The binder covers a mostly helical surface of a bacteriocin immunity protein from Lactococcus, where tyrosine and methionine side chains lie beside polar and charged ones. The binder is a nanobody, and both chains are numbered sequentially, without any antibody numbering scheme. Every structure and every statement about binding here comes from calculation, not experiment.

Target sequence: MDDKSKELYNMLDSAYNDPEIKGEKELTDLILSAADKLEKECDYVAVISDLSRGISKYYMSHKILPEKMGNIYDYIKPDVAHHQLDSKLLRDQAVASGLMASSYIF

Starting nanobody: EVQLVESGGGLVQTGGSLRLSCTASGSISSFFLMGWYRQVPGTQYELVAGIFDAGTLVYEDSVKGRFTISRDNAKNTLYLQMNSLKPEDTGMYYCAGVDLHTGKESWGQGTQVTVSS

Structure prediction before any mutation:
């Protein structure tokens, strides 16, 4: 794992063990899936995209976000935004997001 | 303290279009979620459309395909393009943002949208 992936993994581990998060199955499942992909697949871009969407979905359902999940969001958002900007040339990004992601709408 | 000011509301006929603008006194990139909320008289506020800082978009079911949210971070402005307007879209529209770390909400004063038959 590179340094960005190691730092994200450490943040995920810290959040998984946090008392505020520990009883929230939706969040612990998101964390475990992301940590597993970082360790096994080393696909940082896919992991941060999944994390960003999962955190947004959790907030929309609960109207709160545990502090360590917010810290993870701050860590990943520059790279998520950069990848979305690179795809912006195609109007298909917004359409694809609406067609392919059940929680997202253009 | 970031202040939000809406503009672009008005009276329009069914099938018409409006573009709402929300200009911030500071950086809109500090908001975790920014969005447009509306209140129809006698109802509670509902989120019409939102954009998360990392780019995730959210739309209320009744506006999908008709409304488009967008932002211009360089101008600190949030937009709502409203097409194919219907009488049920009538209401006061508010721009709002939520701070990630404090959960504090910032709200504009609202702009009236009225859609006539």
């Amino acid at each position: 794992m590179d340094d960005k992936s190691k730092e994200l993994y450490n943040m995920l581990d810290s959040a998984y063990n946090d008392p505020e998060i520990k009883g929230e199955k939706e969040l612990t499942d998101l964390i475990l899936s992301a940590a597993d992909k970082l360790e096994k697949e080393c696909d940082y871009v896919a992991v941060i995209s999944d994390l960003s969407r999962g955190i947004s979905k959790y907030y929309m359902s609960h109207k709160i976000l545990p502090e360590k999940m917010g810290n993870i969001y701050d860590y990943i958002k520059p790279d998520v935004a950069h990848h979305q900007l690179d795809s912006k040339l195609l109007r298909d990004q917004a359409v694809a997001s609406g067609l392919m992601a059940s929680s997202y709408i253009f | 303290e970031v202040q939000l000011v809406e503009s672009g509301g008005g009276l329009v006929q069914t099938g018409g279009s409006l573009r709402l603008s929300c200009t911030a006194s500071g950086s809109i990139s500090s908001f975790f979620l920014m969005g447009w909320y509306r209140q129809v008289p006698g109802t509670q506020y509902e989120l019409v459309a939102g954009i998360f800082d990392a780019g995730t978009l959210v739309y209320e079911d009744s506006v999908k395909g008709r409304f488009t949210i967008s932002r211009d971070n360089a101008k600190n402005t949030l937009y709502l393009q409203m097409n194919s307007l219907k009488p049920e879209d009538t209401g006061m529209y508010y721009c709002a943002g939520v701070d990630l770390h404090t959960g504090k909400e910032s709200w504009g004063q609202g702009t009236q949208v009225t859609v006539s038959s």

In the starting model, F32 and L33 of CDR1 and F52 of CDR2 gather around target Y59. F32 also reaches target L65 and Y73, while F52 covers target S56 and M60. Further along CDR2, D53 forms a salt bridge with target K77, and the backbone of A54 hydrogen-bonds to target Y73. In CDR3, L100 rests on target G70 and H101 hydrogen-bonds to target D74. All mutations below are in the binder.

## Round 1: T56V/V58Y/D99R

T56V/V58Y/D99R gives a predicted gain over the starting design and becomes the running best. V56 keeps threonine's contact with target S56 and adds target R53. Y58 meets target M60, as valine does, but offers a broad ring of the kind that suits methionine. Position 99 has no lasting target contact either way.

Elsewhere, binder D53 gains packing and a hydrogen bond with target Y73, while F32 loses target L65 and A54 loses target K77. The gain cannot be assigned to any one mutation.

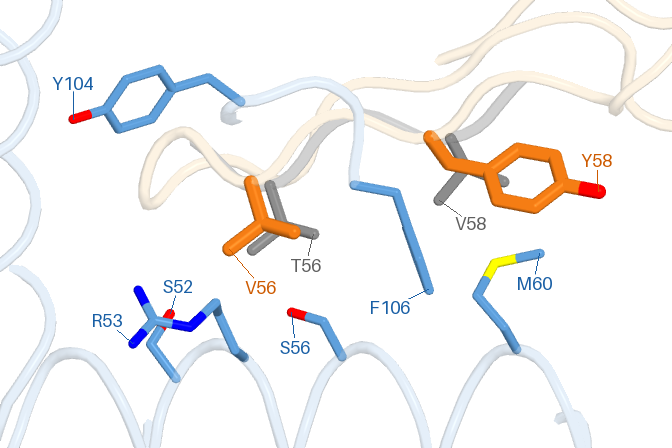
T56V and V58Y near target R53, S56 and M60, with old side chains in gray, new ones in orange and target residues in blue. The close-ups each come from a single predicted structure, whose polar contacts are dashed; the description keeps to bonds found in a majority of the models.

## Round 2: F32L

F32L scores far below the running best. Phenylalanine lies against target Y59 and Y73, whereas the leucine variant docks differently, with L32 only grazing target K77 and M100. Leucine is still hydrophobic, so the tyrosines probably call for the size and flat shape of a phenyl ring.

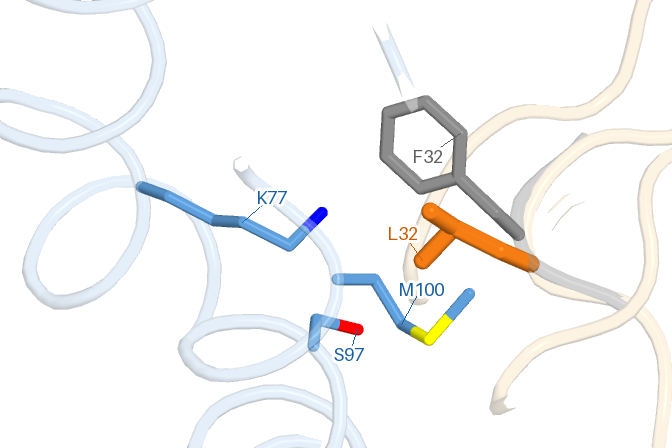
F32L with target K77, S97 and M100, the old binder superimposed on the new pose.

## Round 3: M34V/V56T

M34V/V56T is predicted to strengthen binding, and the running best now carries M34V/V58Y/D99R. Position 34 makes no consistent target contact with either side chain. The restored T56 keeps target S56 and gives up target R53. Binder A54 regains target K77, H101 picks up target N71, and D53 loses its hold on target Y73.

Threonine may suit the polar target serine better, or V34 may adjust the loops indirectly; this round cannot separate the two.

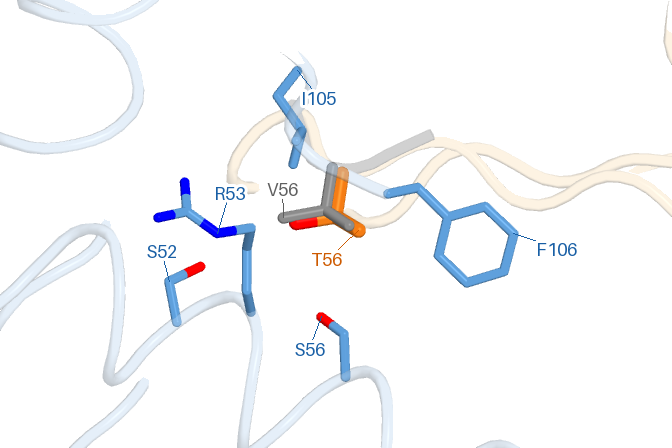
V56T beside target S52, R53 and S56.

## Round 4: L57Y

L57Y is disfavored by the calculation and is dropped. Neither leucine nor tyrosine stays in contact with the target here, although the neighboring binder residues T56 and Y58 do. The contacts do not explain the loss.

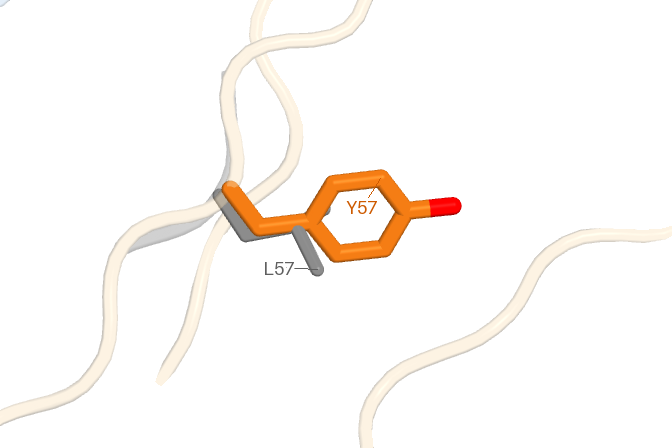
L57Y, with no target residue near enough to be drawn.

## Round 5: F32I/F52N

F32I/F52N brings a large predicted loss. In the running best, F32 touches target Y59, L65 and Y73, and F52 spans target S56, Y59 and M60. The variant cannot be placed reliably on the target. A branched aliphatic residue and a small amide probably cannot replace the rings around target Y59, though the share of each is unknown.

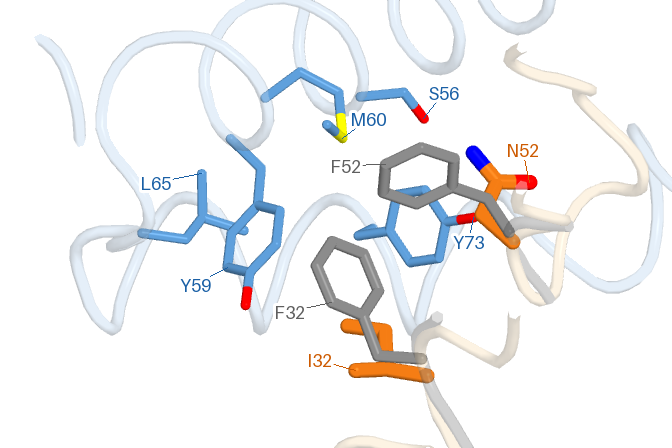
F32I and F52N overlaid on the earlier pose, with target S56, Y59, M60, L65 and Y73.

## Round 6: L100W

L100W is predicted to weaken binding sharply. Leucine fits against target G70 and Y73, and with tryptophan the model finds no dependable arrangement. Glycine lets a partner come very close to the helix backbone, so the site may have room for leucine but not for a bulky, rigid indole.

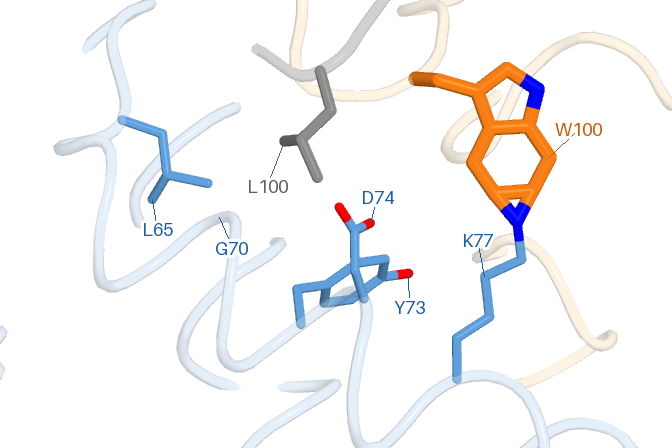
L100W among target L65, G70, Y73, D74 and K77.

## Round 7: F32Y

The calculation strongly disfavors F32Y. Phenylalanine sits among target Y59, L65 and Y73, and adding just a hydroxyl leaves the binder's position uncertain. That group may be crowded, or buried without a hydrogen-bond partner. Together with F32L, this suggests that the site needs a ring with a nonpolar tip.

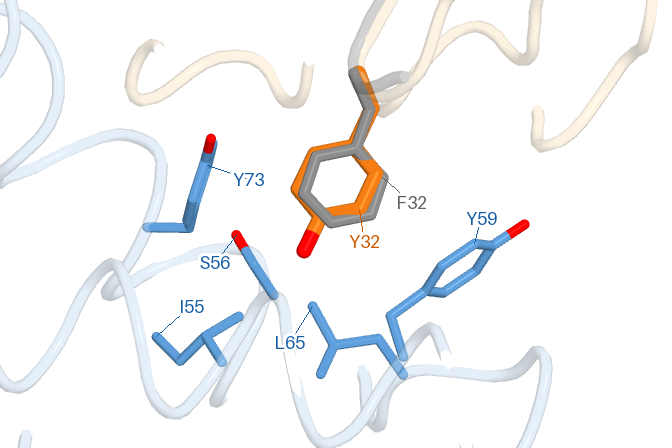
F32Y overlaid on the earlier pose, with target I55, Y59, L65 and Y73.

## Round 8: D53L

D53L is predicted to diminish binding greatly. Aspartate pairs with target K77, while the leucine variant has no trustworthy placement. The cause could be the missing charge or the arrival of a larger, greasy side chain beside a lysine. This mutation alone does not distinguish them.

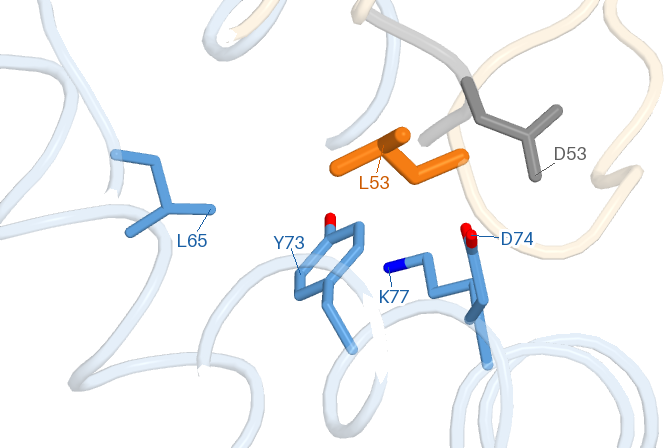
D53L near target Y73, D74 and K77.

## Round 9: D53S

D53S scores above the running best and is carried forward with M34V/V58Y/D99R. The salt bridge to target K77 disappears, and serine only brushes target Y73 and K77.

The bridge is therefore dispensable in the model, and leucine's loss more likely reflects its bulk or hydrophobicity. Serine may help because a small neutral group costs less to withdraw from water than a carboxylate, but no new contact accounts for the gain.

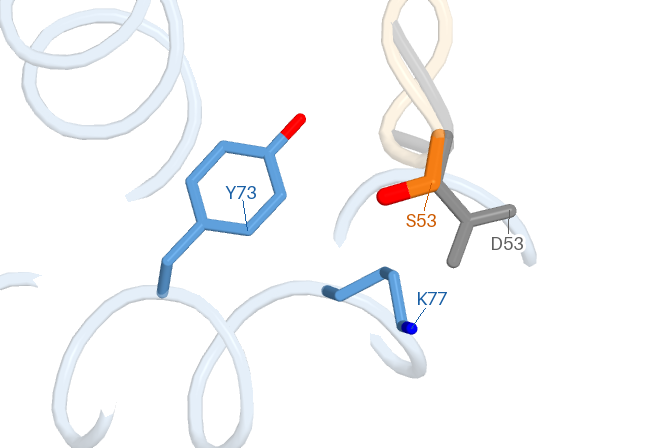
D53S beside target Y73 and K77.

## Round 10: F52H/H101Y

With F52H/H101Y comes a large predicted loss. In the running best, F52 covers target S56, Y59 and M60, while H101 lies against target G70 and N71 and hydrogen-bonds to target D74. The variant yields no convincing complex. Both positions stay aromatic, but histidine may be too polar for the first site, and tyrosine too long for the second. Either or both could be responsible.

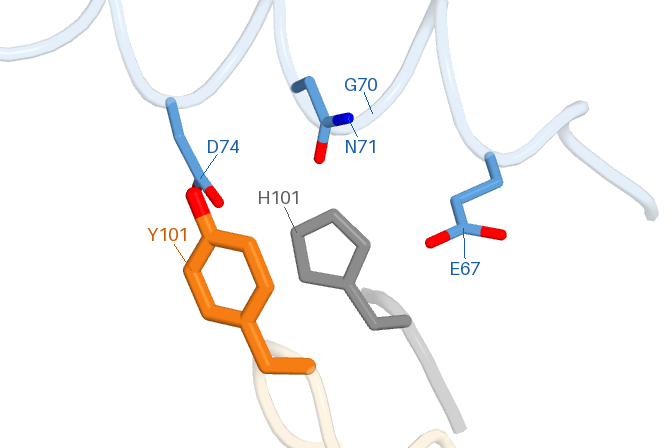
H101Y overlaid on the earlier pose, with target E67, G70, N71 and D74.

## Round 11: F32I/S53D/A54Y

F32I/S53D/A54Y scores far below the running best. Its docking is too uncertain to give new contacts. F32I removes the ring from target Y59 and Y73, and S53D reverses the previous gain. A54Y puts a large ring where alanine nestles against target Y73 and K77, which could disturb the backbone hydrogen bond to that tyrosine. With these companions, the effect of A54Y itself remains unknown.

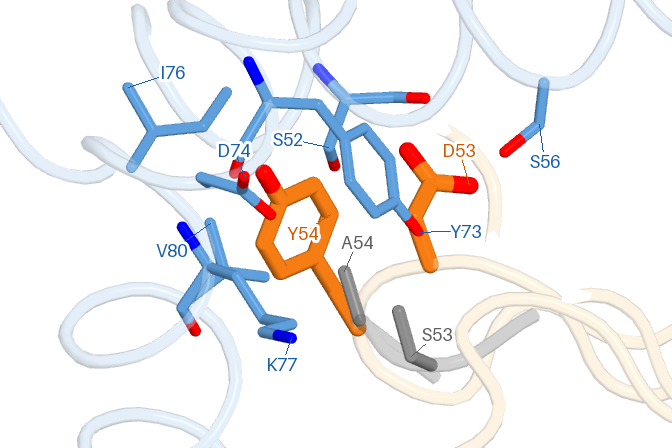
S53D and A54Y overlaid on the earlier pose, with target Y73, D74, K77 and V80.

## Round 12: T56Y/H101Q

T56Y/H101Q is heavily disfavored by the calculation. Y56 extends beyond threonine's contact with target S56 to reach target R53 and K57. Q101, however, keeps none of histidine's steady contacts with target G70, N71 and D74. The wider CDR2 footprint may fail to compensate for the CDR3 loss, although the tyrosine could also carry a cost of its own.

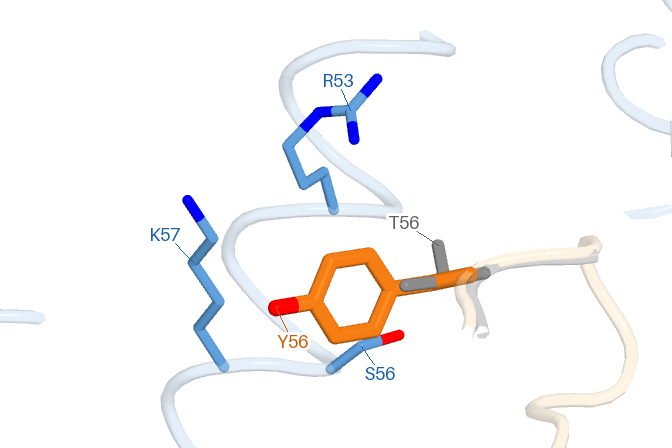
T56Y with target R53, S56 and K57.

## Round 13: F52I/Y58M/H101Q

F52I/Y58M/H101Q is predicted to weaken binding severely. Binder F52 and Y58 both bear on target M60 in the running best, and H101 bonds to target D74. With all these rings replaced, the model cannot position the binder with confidence. Isoleucine and methionine may be poor substitutes for flat aromatic surfaces, but H101Q, shared with the previous round, could also explain the result.

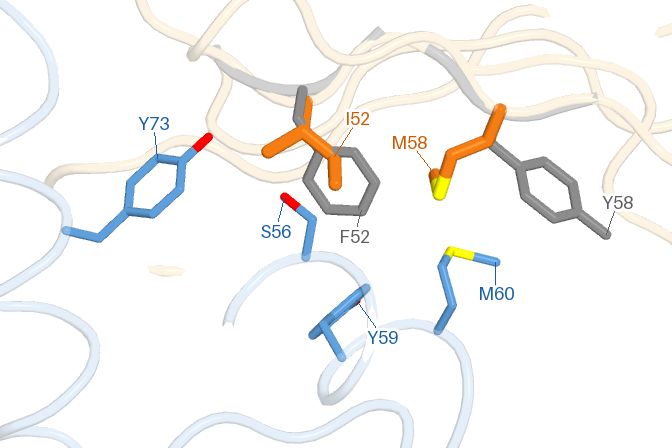
F52I and Y58M overlaid on the earlier pose, with target S56, Y59, M60 and Y73.

## Round 14: G55H

G55H produces a large predicted loss. Glycine makes only glancing contact with target Q84, yet the histidine variant has no reliable docking. Glycine can adopt backbone angles that strain other residues, so it may shape the CDR2 turn next to binder A54. There may also simply be no room for a side chain.

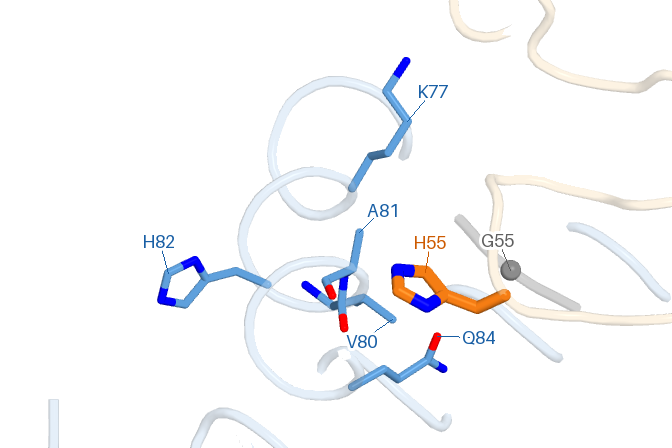
G55H overlaid on the earlier pose, with target K77, V80, A81 and Q84.

## Round 15: A54S/Y58H/L100R

The calculation puts A54S/Y58H/L100R far below the running best. Before mutation, A54 touches target Y73 and K77, Y58 touches target M60, and L100 touches target G70 and Y73. Afterward, no credible pose emerges. Each mutation makes a packing residue more polar, which plausibly raises the cost of burying it, but their separate effects are unresolved.

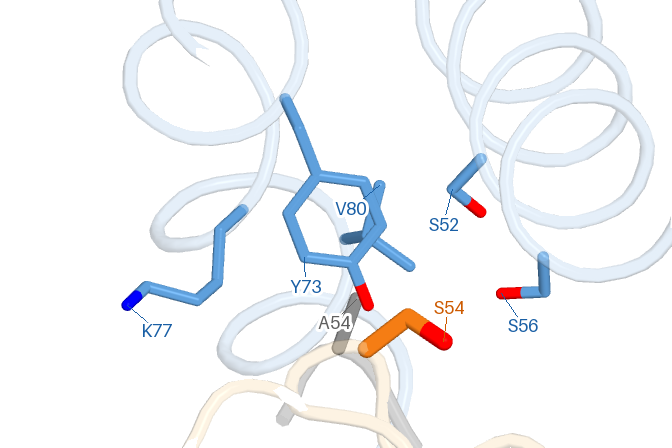
A54S overlaid on the earlier pose, with target Y73, K77 and V80.

## Round 16: Y58N/H101K

Y58N/H101K is predicted to diminish binding and is not kept. N58 still meets target M60. K101 forms a salt bridge with target D74 and a hydrogen bond to target N71, but lacks histidine's packing against target G70 and N71. Binder L100 gains target L65, while V98 loses target Y59.

Keeping a link to target D74 may be why this loss is smaller than those of the other variants at binder position 101. Even so, the new polar bonds apparently do not make up for the missing rings.

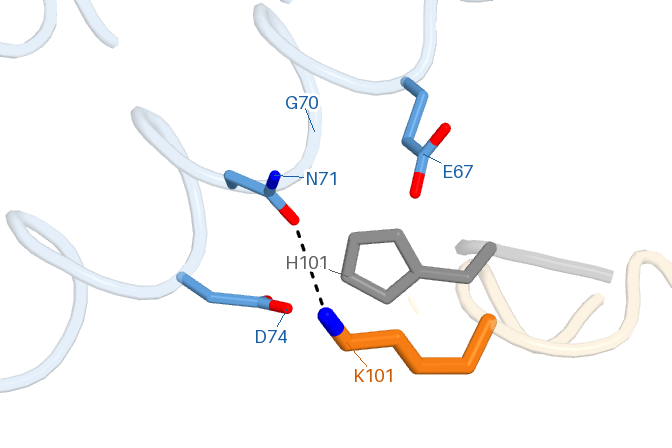
H101K with target E67, G70, N71 and D74.

## The best design and what the target wants

The overall best is the round 9 design, M34V/D53S/V58Y/D99R. It scores far above the start, and its interface is predicted with confidence.

Final nanobody: EVQLVESGGGLVQTGGSLRLSCTASGSISSFFLVGWYRQVPGTQYELVAGIFSAGTLYYEDSVKGRFTISRDNAKNTLYLQMNSLKPEDTGMYYCAGVRLHTGKESWGQGTQVTVSS

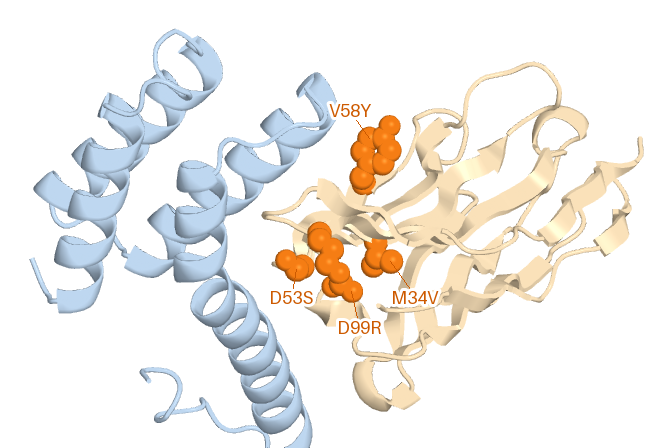
The final complex, with the target in pale blue, the binder in pale orange and the side chains that differ from the start as orange spheres.

The predictions favor a nonpolar, ring-rich cover over target Y59, M60 and Y73. Binder F32 has the clearest support, since leucine and tyrosine each bring a large predicted loss. Binder F52, L33 and V98 join it on target Y59, while F52, Y58 and framework L47 surround target M60. The case for F52 and Y58 rests on combined mutations, as does that for V34 and R99, which make no steady target contact.

Near target Y73 and K77, the calculation prefers a compact CDR2: a small neutral serine at binder position 53, A54 with its backbone hydrogen bond, and glycine at 55, followed by T56 against target S56. In CDR3, it favors the medium-sized L100 over target G70 and Y73, and H101, which both packs against the helix and bonds to target D74, though H101 is never changed alone.

The predictions argue against added bulk at binder positions 53, 55 and 100, against tyrosine at 57, and against trading the interface rings for aliphatic or more polar side chains. An extra contact or salt bridge does not by itself bring a predicted gain on this surface.